The target was a fungal EthD domain-containing protein from leotiomyceta, or possibly one domain of it. Its binding site lay where helices met strands, and the binder was a nanobody.

Target sequence: MSITLTFLYPNDADATHDLEYYKNFHMPLMQKHWAKYGLKRWTVSELLPNTDGSPVPYVFYGVIELESAEQLQAAFADAAGDEMANDVKNYTSVKPAVLVGKIVRDVQL

Starting nanobody sequence: QLQLVESGGGLVQAGGSMRLSCAASRNIISDEIGWHRQAPGKQRELVAMIMVEATDYADSVKGRFTISRDNTKNTVYLQMNSLKVEDTAVYYCAAKGYIDRETYWGQGTQVTVSS

The target offered nonpolar side chains, including Phe7, Trp34, Phe76 and Val100, alongside polar Gln73, Asp82, Lys95 and Lys102. Residues are numbered sequentially along each chain, not by an antibody scheme. All structures and outcomes came from computational prediction, not laboratory measurement. Each round modified the best design so far, called the parent sequence, and was judged against it.

Round 1 combined Ile29Met, Val52Ile and Tyr98Ser, in the binding loops CDR1, CDR2 and CDR3 respectively. Ile29 had touched target Val100, Val52 target Ala69 and Val100, and Tyr98 target Phe7, Trp34 and Phe76. The calculation disfavored the set. It could not place the nanobody reliably, so the loss of a large side chain at position 98 was only one possible cause.

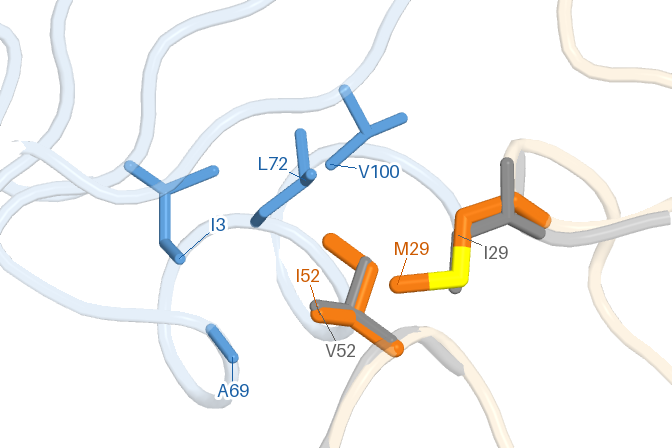
Val52Ile and Ile29Met near target Ala69, Leu72 and Val100, with old side chains gray, new ones orange and target residues blue. Each close-up shows one of several predicted models, with close polar atoms joined by dashes; the discussion ignores those that don't recur across predictions.

In round 2, Glu53Asp shortened a side chain that touched target Ala69 and formed a salt bridge with target Lys102. Predicted binding was essentially unchanged, and the parent sequence was retained. Aspartate gave up the Ala69 contact but kept the bridge, suggesting that length mattered little while the charge remained.

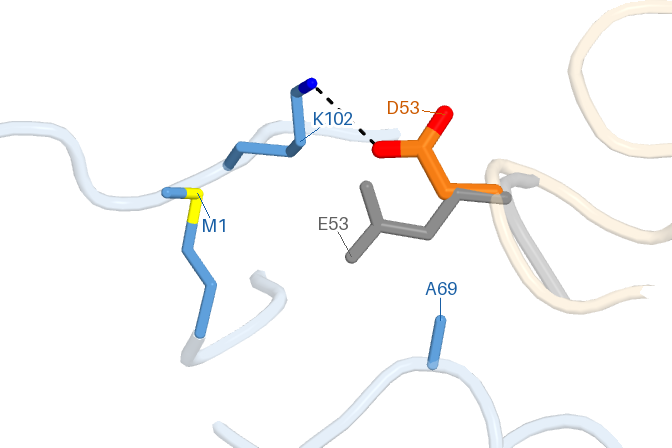
Glu53Asp beside target Ala69 and Lys102.

Round 3 made Gly97Ile in CDR3, where glycine had only grazed target Phe76. The substitution was predicted to boost binding and was carried forward. Isoleucine made no lasting target contact. Elsewhere, binder Asp100 gained a salt bridge to target Lys95, while binder Ile29, Glu32 and Lys96 lost contacts. Replacing flexible glycine with a β-branched residue, one that forks next to the backbone, may have steadied the loop.

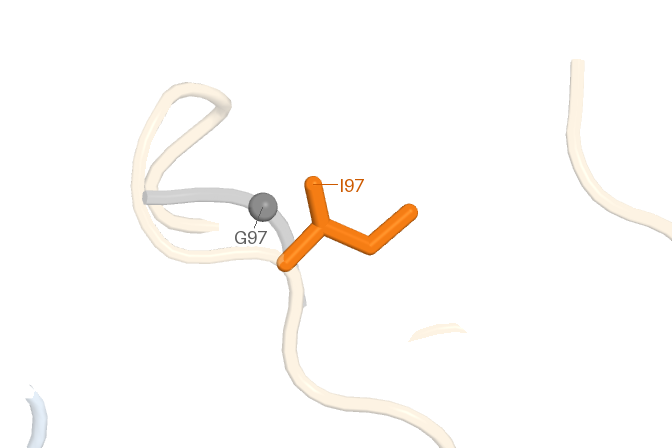
Gly97Ile, with no target residue close enough to be drawn.

In round 4, Tyr98Phe removed the hydroxyl from a ring then resting against target Trp34 and Phe76. The calculation strongly favored this variant, which became the parent sequence. Phenylalanine kept those partners and also reached target Leu5, Phe7 and Val98. Burying a hydroxyl without a hydrogen-bond partner is costly, so a purely nonpolar side chain probably suited this pocket better.

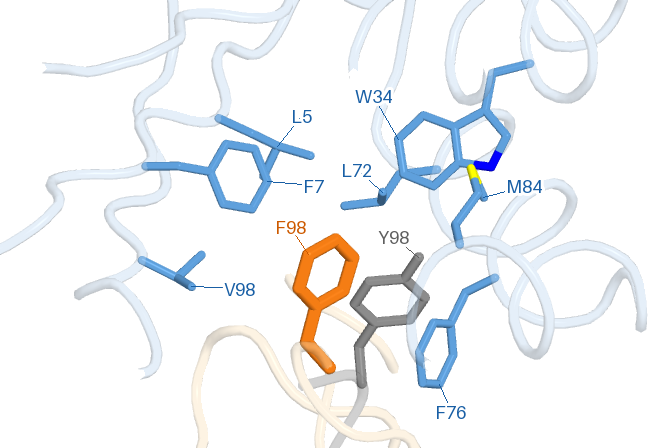
Tyr98Phe among target Leu5, Phe7, Trp34, Phe76 and Val98.

Round 5 joined Met49His, Phe98Leu and Arg101His. Met49 had touched target Gln73, and Phe98 had occupied the nonpolar pocket. Arg101 had lain against target Phe76, Gly81, Asp82 and Ala85, with a salt bridge to Asp82 and hydrogen bonds to the target backbone. The combination was favored by the calculation, and all three substitutions were kept.

His49 only brushed target Gln73, Leu98 held target Phe7, Trp34 and Phe76, and His101 touched target Phe76 and Ala85 while hydrogen-bonding to Asp82. Binder Glu32 gained a hydrogen bond to target Gln73, and binder Ile99 traded target Val98 for Val88 and Lys95. These adjustments may have outweighed the lost contacts, but no single substitution could be credited.

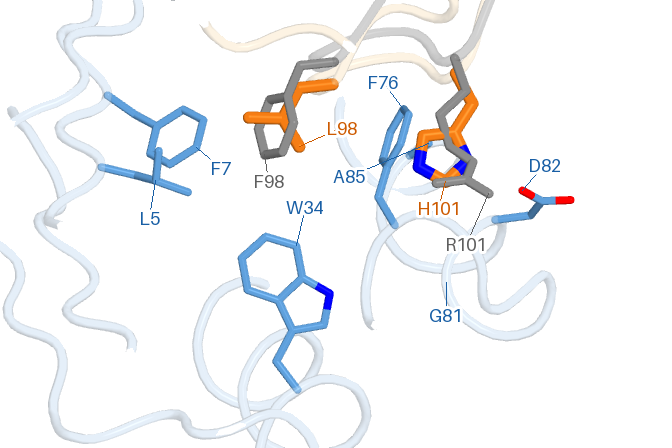
Arg101His and Phe98Leu with target Phe7, Trp34, Phe76, Asp82 and Ala85.

Round 6 tested Met51Tyr in CDR2, where methionine lay against target Leu72, Gln73 and Phe76. It was predicted to diminish binding greatly. No dependable arrangement of the complex emerged, perhaps because a rigid ring could not fit the space used by a flexible chain.

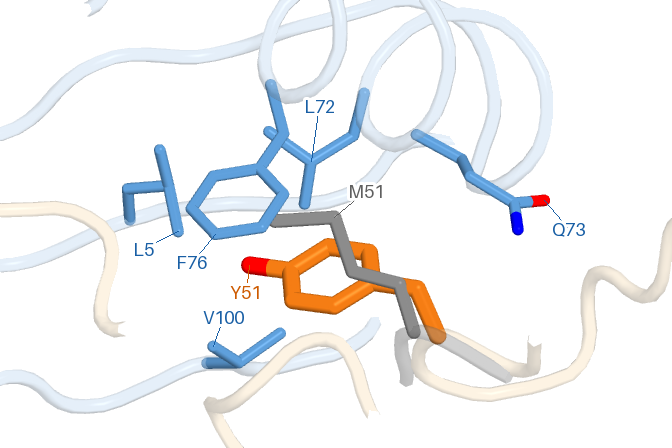
Met51Tyr near target Leu72, Gln73 and Phe76.

In round 7, Asp56Met replaced a CDR2 residue in marginal contact with target Gln73. The calculation strongly disfavored it. Methionine's contact was just as marginal and did not explain the result. The effect may have been indirect, since binder Glu32 lost its hydrogen bond to target Gln73 and binder Leu98 parted from target Phe7.

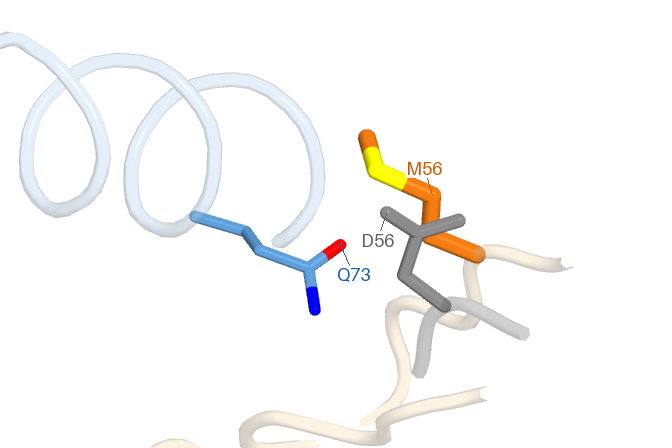
Asp56Met beside target Gln73.

Round 8 introduced Ile50Asn, Glu53Asn and Ile99Trp. Ile50 had skimmed target Gln73, Glu53 had paired with target Lys102, and Ile99 had nestled among target Phe7, Val88, Lys95 and Pro96. Predicted binding fell sharply, and the nanobody's placement became uncertain. Crowding by tryptophan, loss of the charge pair or a disturbed CDR2 could each have contributed.

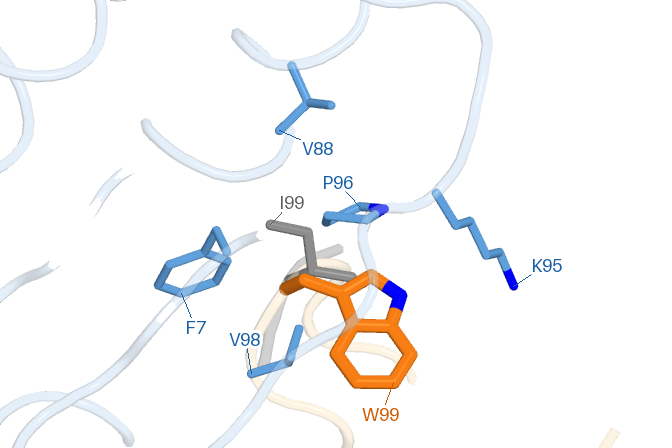
Ile99Trp among target Phe7, Val88, Lys95 and Pro96.

Round 9 comprised Glu32Ser, Met51Leu and Ile97Gly. Glu32 had engaged target Gln73 and Phe76, Met51 had touched these and target Leu72, and Ile97 had scarcely reached the target. The set was heavily disfavored by the calculation. Leu51 kept methionine's partners, but Ser32 lacked the hydrogen bond to Gln73, and binder Leu98 lost target Phe7 and Trp34. A looser CDR3 would agree with round 3, although glycine's effect was not isolated here.

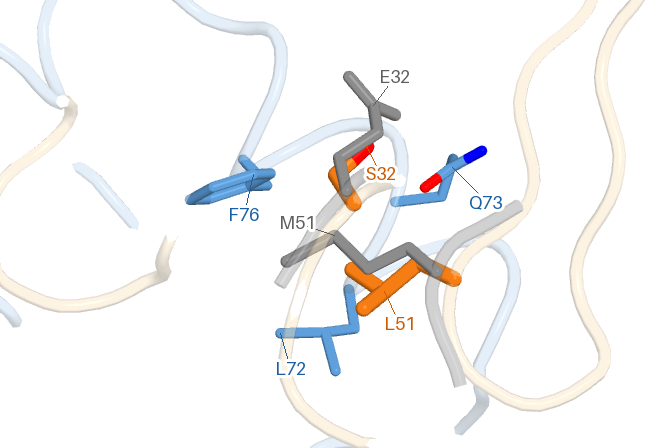
Met51Leu and Glu32Ser with target Leu72, Gln73 and Phe76.

Round 10 brought together Glu32Trp, Ala54His and Ile99Phe. Glu32 and the backbone of Ala54 had hydrogen-bonded to target Gln73, while Ile99 had sat by target Phe7, Val88, Lys95 and Pro96. The changes were predicted to diminish binding greatly. Trp32 still bonded to Gln73 but left target Phe76, His54 lost Gln73, and Phe99 touched only target Phe7 and Trp34. The added bulk probably disrupted the fit.

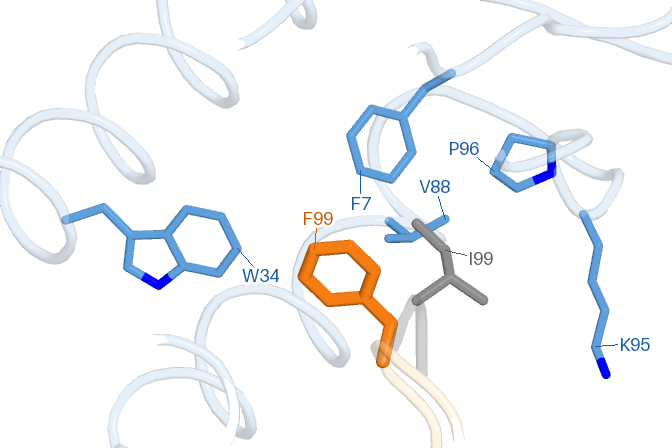
Ile99Phe near target Phe7, Trp34, Val88, Lys95 and Pro96.

In round 11, Ile99Met alone altered that same neighbor of target Phe7, Val88, Lys95 and Pro96. The calculation strongly disfavored it. Methionine exchanged target Lys95 for Val98, and adjacent binder Leu98 lost target Phe7 and Trp34. An unbranched chain may have supported the loop less well.

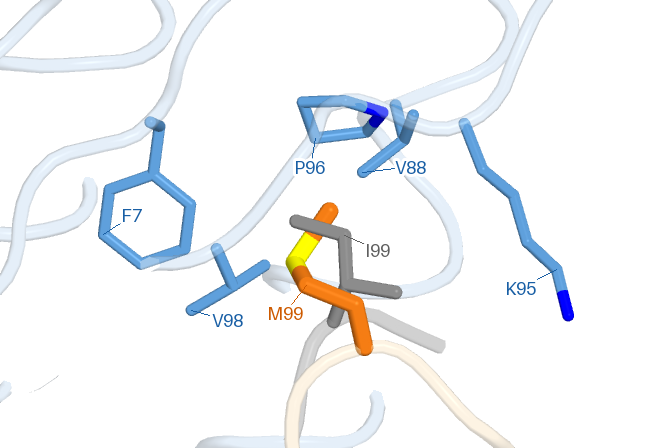
Ile99Met with target Phe7, Val88, Lys95, Pro96 and Val98.

Round 12 combined Ser30Gly, Leu98Gly and Asp100Leu. Ser30 had touched target Val98, Leu98 had sat in the aromatic pocket, and Asp100 had bridged to target Lys95. Computed binding dropped steeply, with no trustworthy model of the complex. An emptied pocket and a missing salt bridge were both plausible causes.

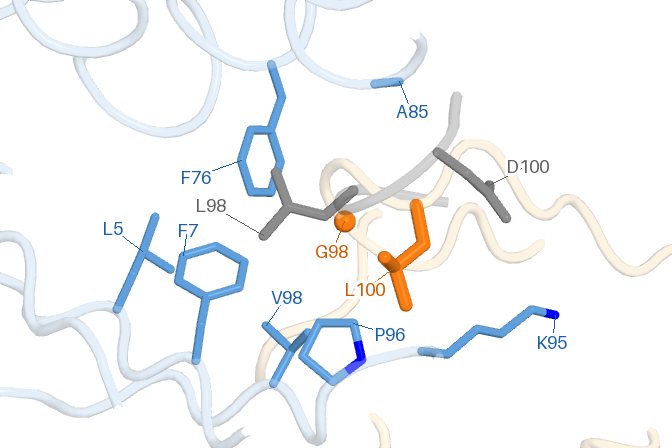
Leu98Gly and Asp100Leu near target Phe7, Phe76 and Lys95.

In round 13, Ile97Leu put an isomer in place of a residue that hardly met target Phe76. It was predicted to diminish binding greatly. Leucine made equally little contact, but binder Leu98 again lost target Phe7 and Trp34. Together with round 3, this suggested that position 97 shaped the loop through β-branching, and that hydrophobicity alone was insufficient.

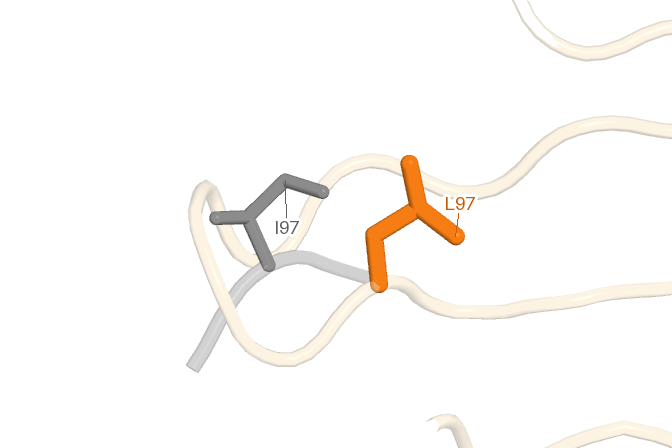
Ile97Leu, with no target residue near enough to appear.

Round 14 used Ile99Val to trim the side chain facing target Phe7, Val88, Lys95 and Pro96. The calculation rated it about level with the parent sequence, which was retained. Valine kept only Phe7 and Pro96. Since valine is β-branched and methionine is not, shape near the backbone seemed more important than reach.

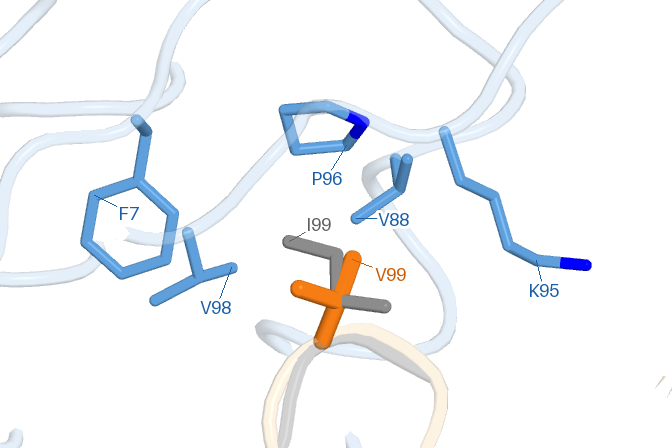
Ile99Val among target Phe7, Val88, Lys95 and Pro96.

Round 15 made Met51Ile, Asp56Glu and His101Arg. Met51 had touched target Leu72, Gln73 and Phe76, Asp56 had grazed target Gln73, and His101 had met target Phe76, Asp82 and Ala85. The variant was disfavored by the calculation. Ile51 and Glu56 kept the same partners, and Arg101 regained its salt bridge to Asp82. However, binder Glu32 lost its bond to Gln73 and binder Leu98 lost target Trp34, which may have outweighed that gain.

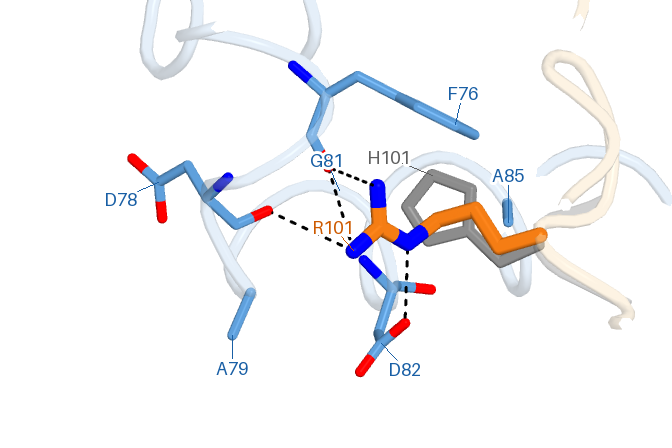
His101Arg beside target Phe76, Asp78, Gly81, Asp82 and Ala85.

In round 16, Lys96Trp replaced a CDR3 residue that leaned on target Phe76. Predicted binding was greatly diminished. Tryptophan still touched Phe76, but binder Glu32 no longer did, and binder Met51 and Val52 lost target Gln73 and Val100 respectively. The large ring may have displaced its neighbors.

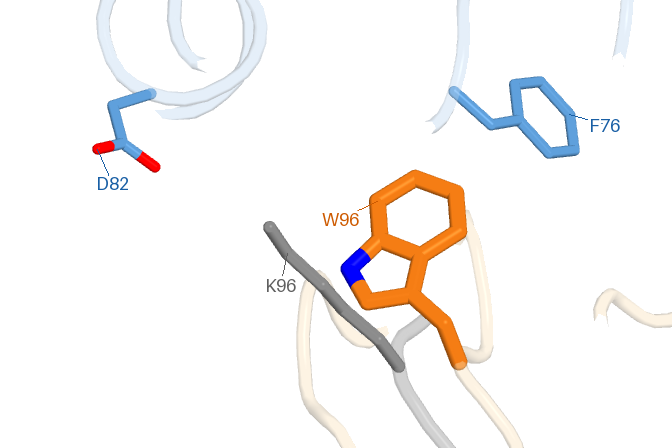
Lys96Trp near target Phe76 and Asp82.

The best design was therefore that of round 5, which differed from the start by Met49His, Gly97Ile, Tyr98Leu and Arg101His. The calculation strongly favored it over the start and modelled its interface with confidence.

Final nanobody sequence: QLQLVESGGGLVQAGGSMRLSCAASRNIISDEIGWHRQAPGKQRELVAHIMVEATDYADSVKGRFTISRDNTKNTVYLQMNSLKVEDTAVYYCAAKILIDHETYWGQGTQVTVSS

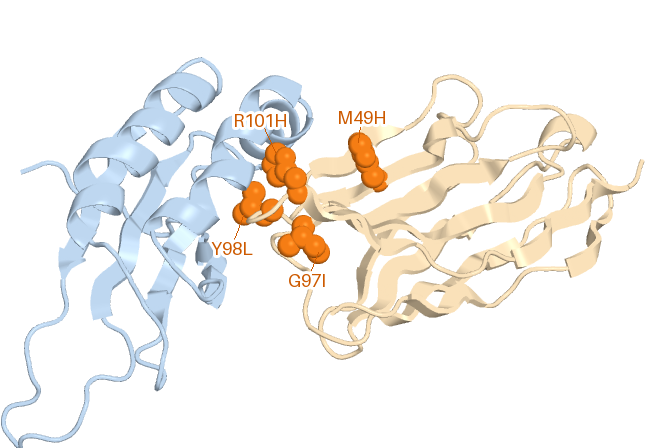
The final complex, with the target pale blue, the binder pale orange and side chains that differ from the start as orange spheres.

Overall, the predictions favored a binder whose CDR3 placed a sizable nonpolar residue, leucine or phenylalanine, at position 98 against target Phe7, Trp34 and Phe76. They preferred β-branched residues on either side: isoleucine at 97, and isoleucine or valine at 99. In CDR2, they favored methionine at 51 against target Leu72, Gln73 and Phe76.

Around this core, the preferred design paired acidic binder residues at 53 and 100 with target Lys102 and Lys95, and hydrogen-bonded binder Glu32 and His101 to target Gln73 and Asp82, although the value of each pairing was not isolated. The predictions argued against large rings at binder positions 51 and 96, tyrosine at 98, and methionine at 99. They also disfavored replacing binder Asp56 with methionine or Ile97 with leucine, even though both residues made little contact with the target.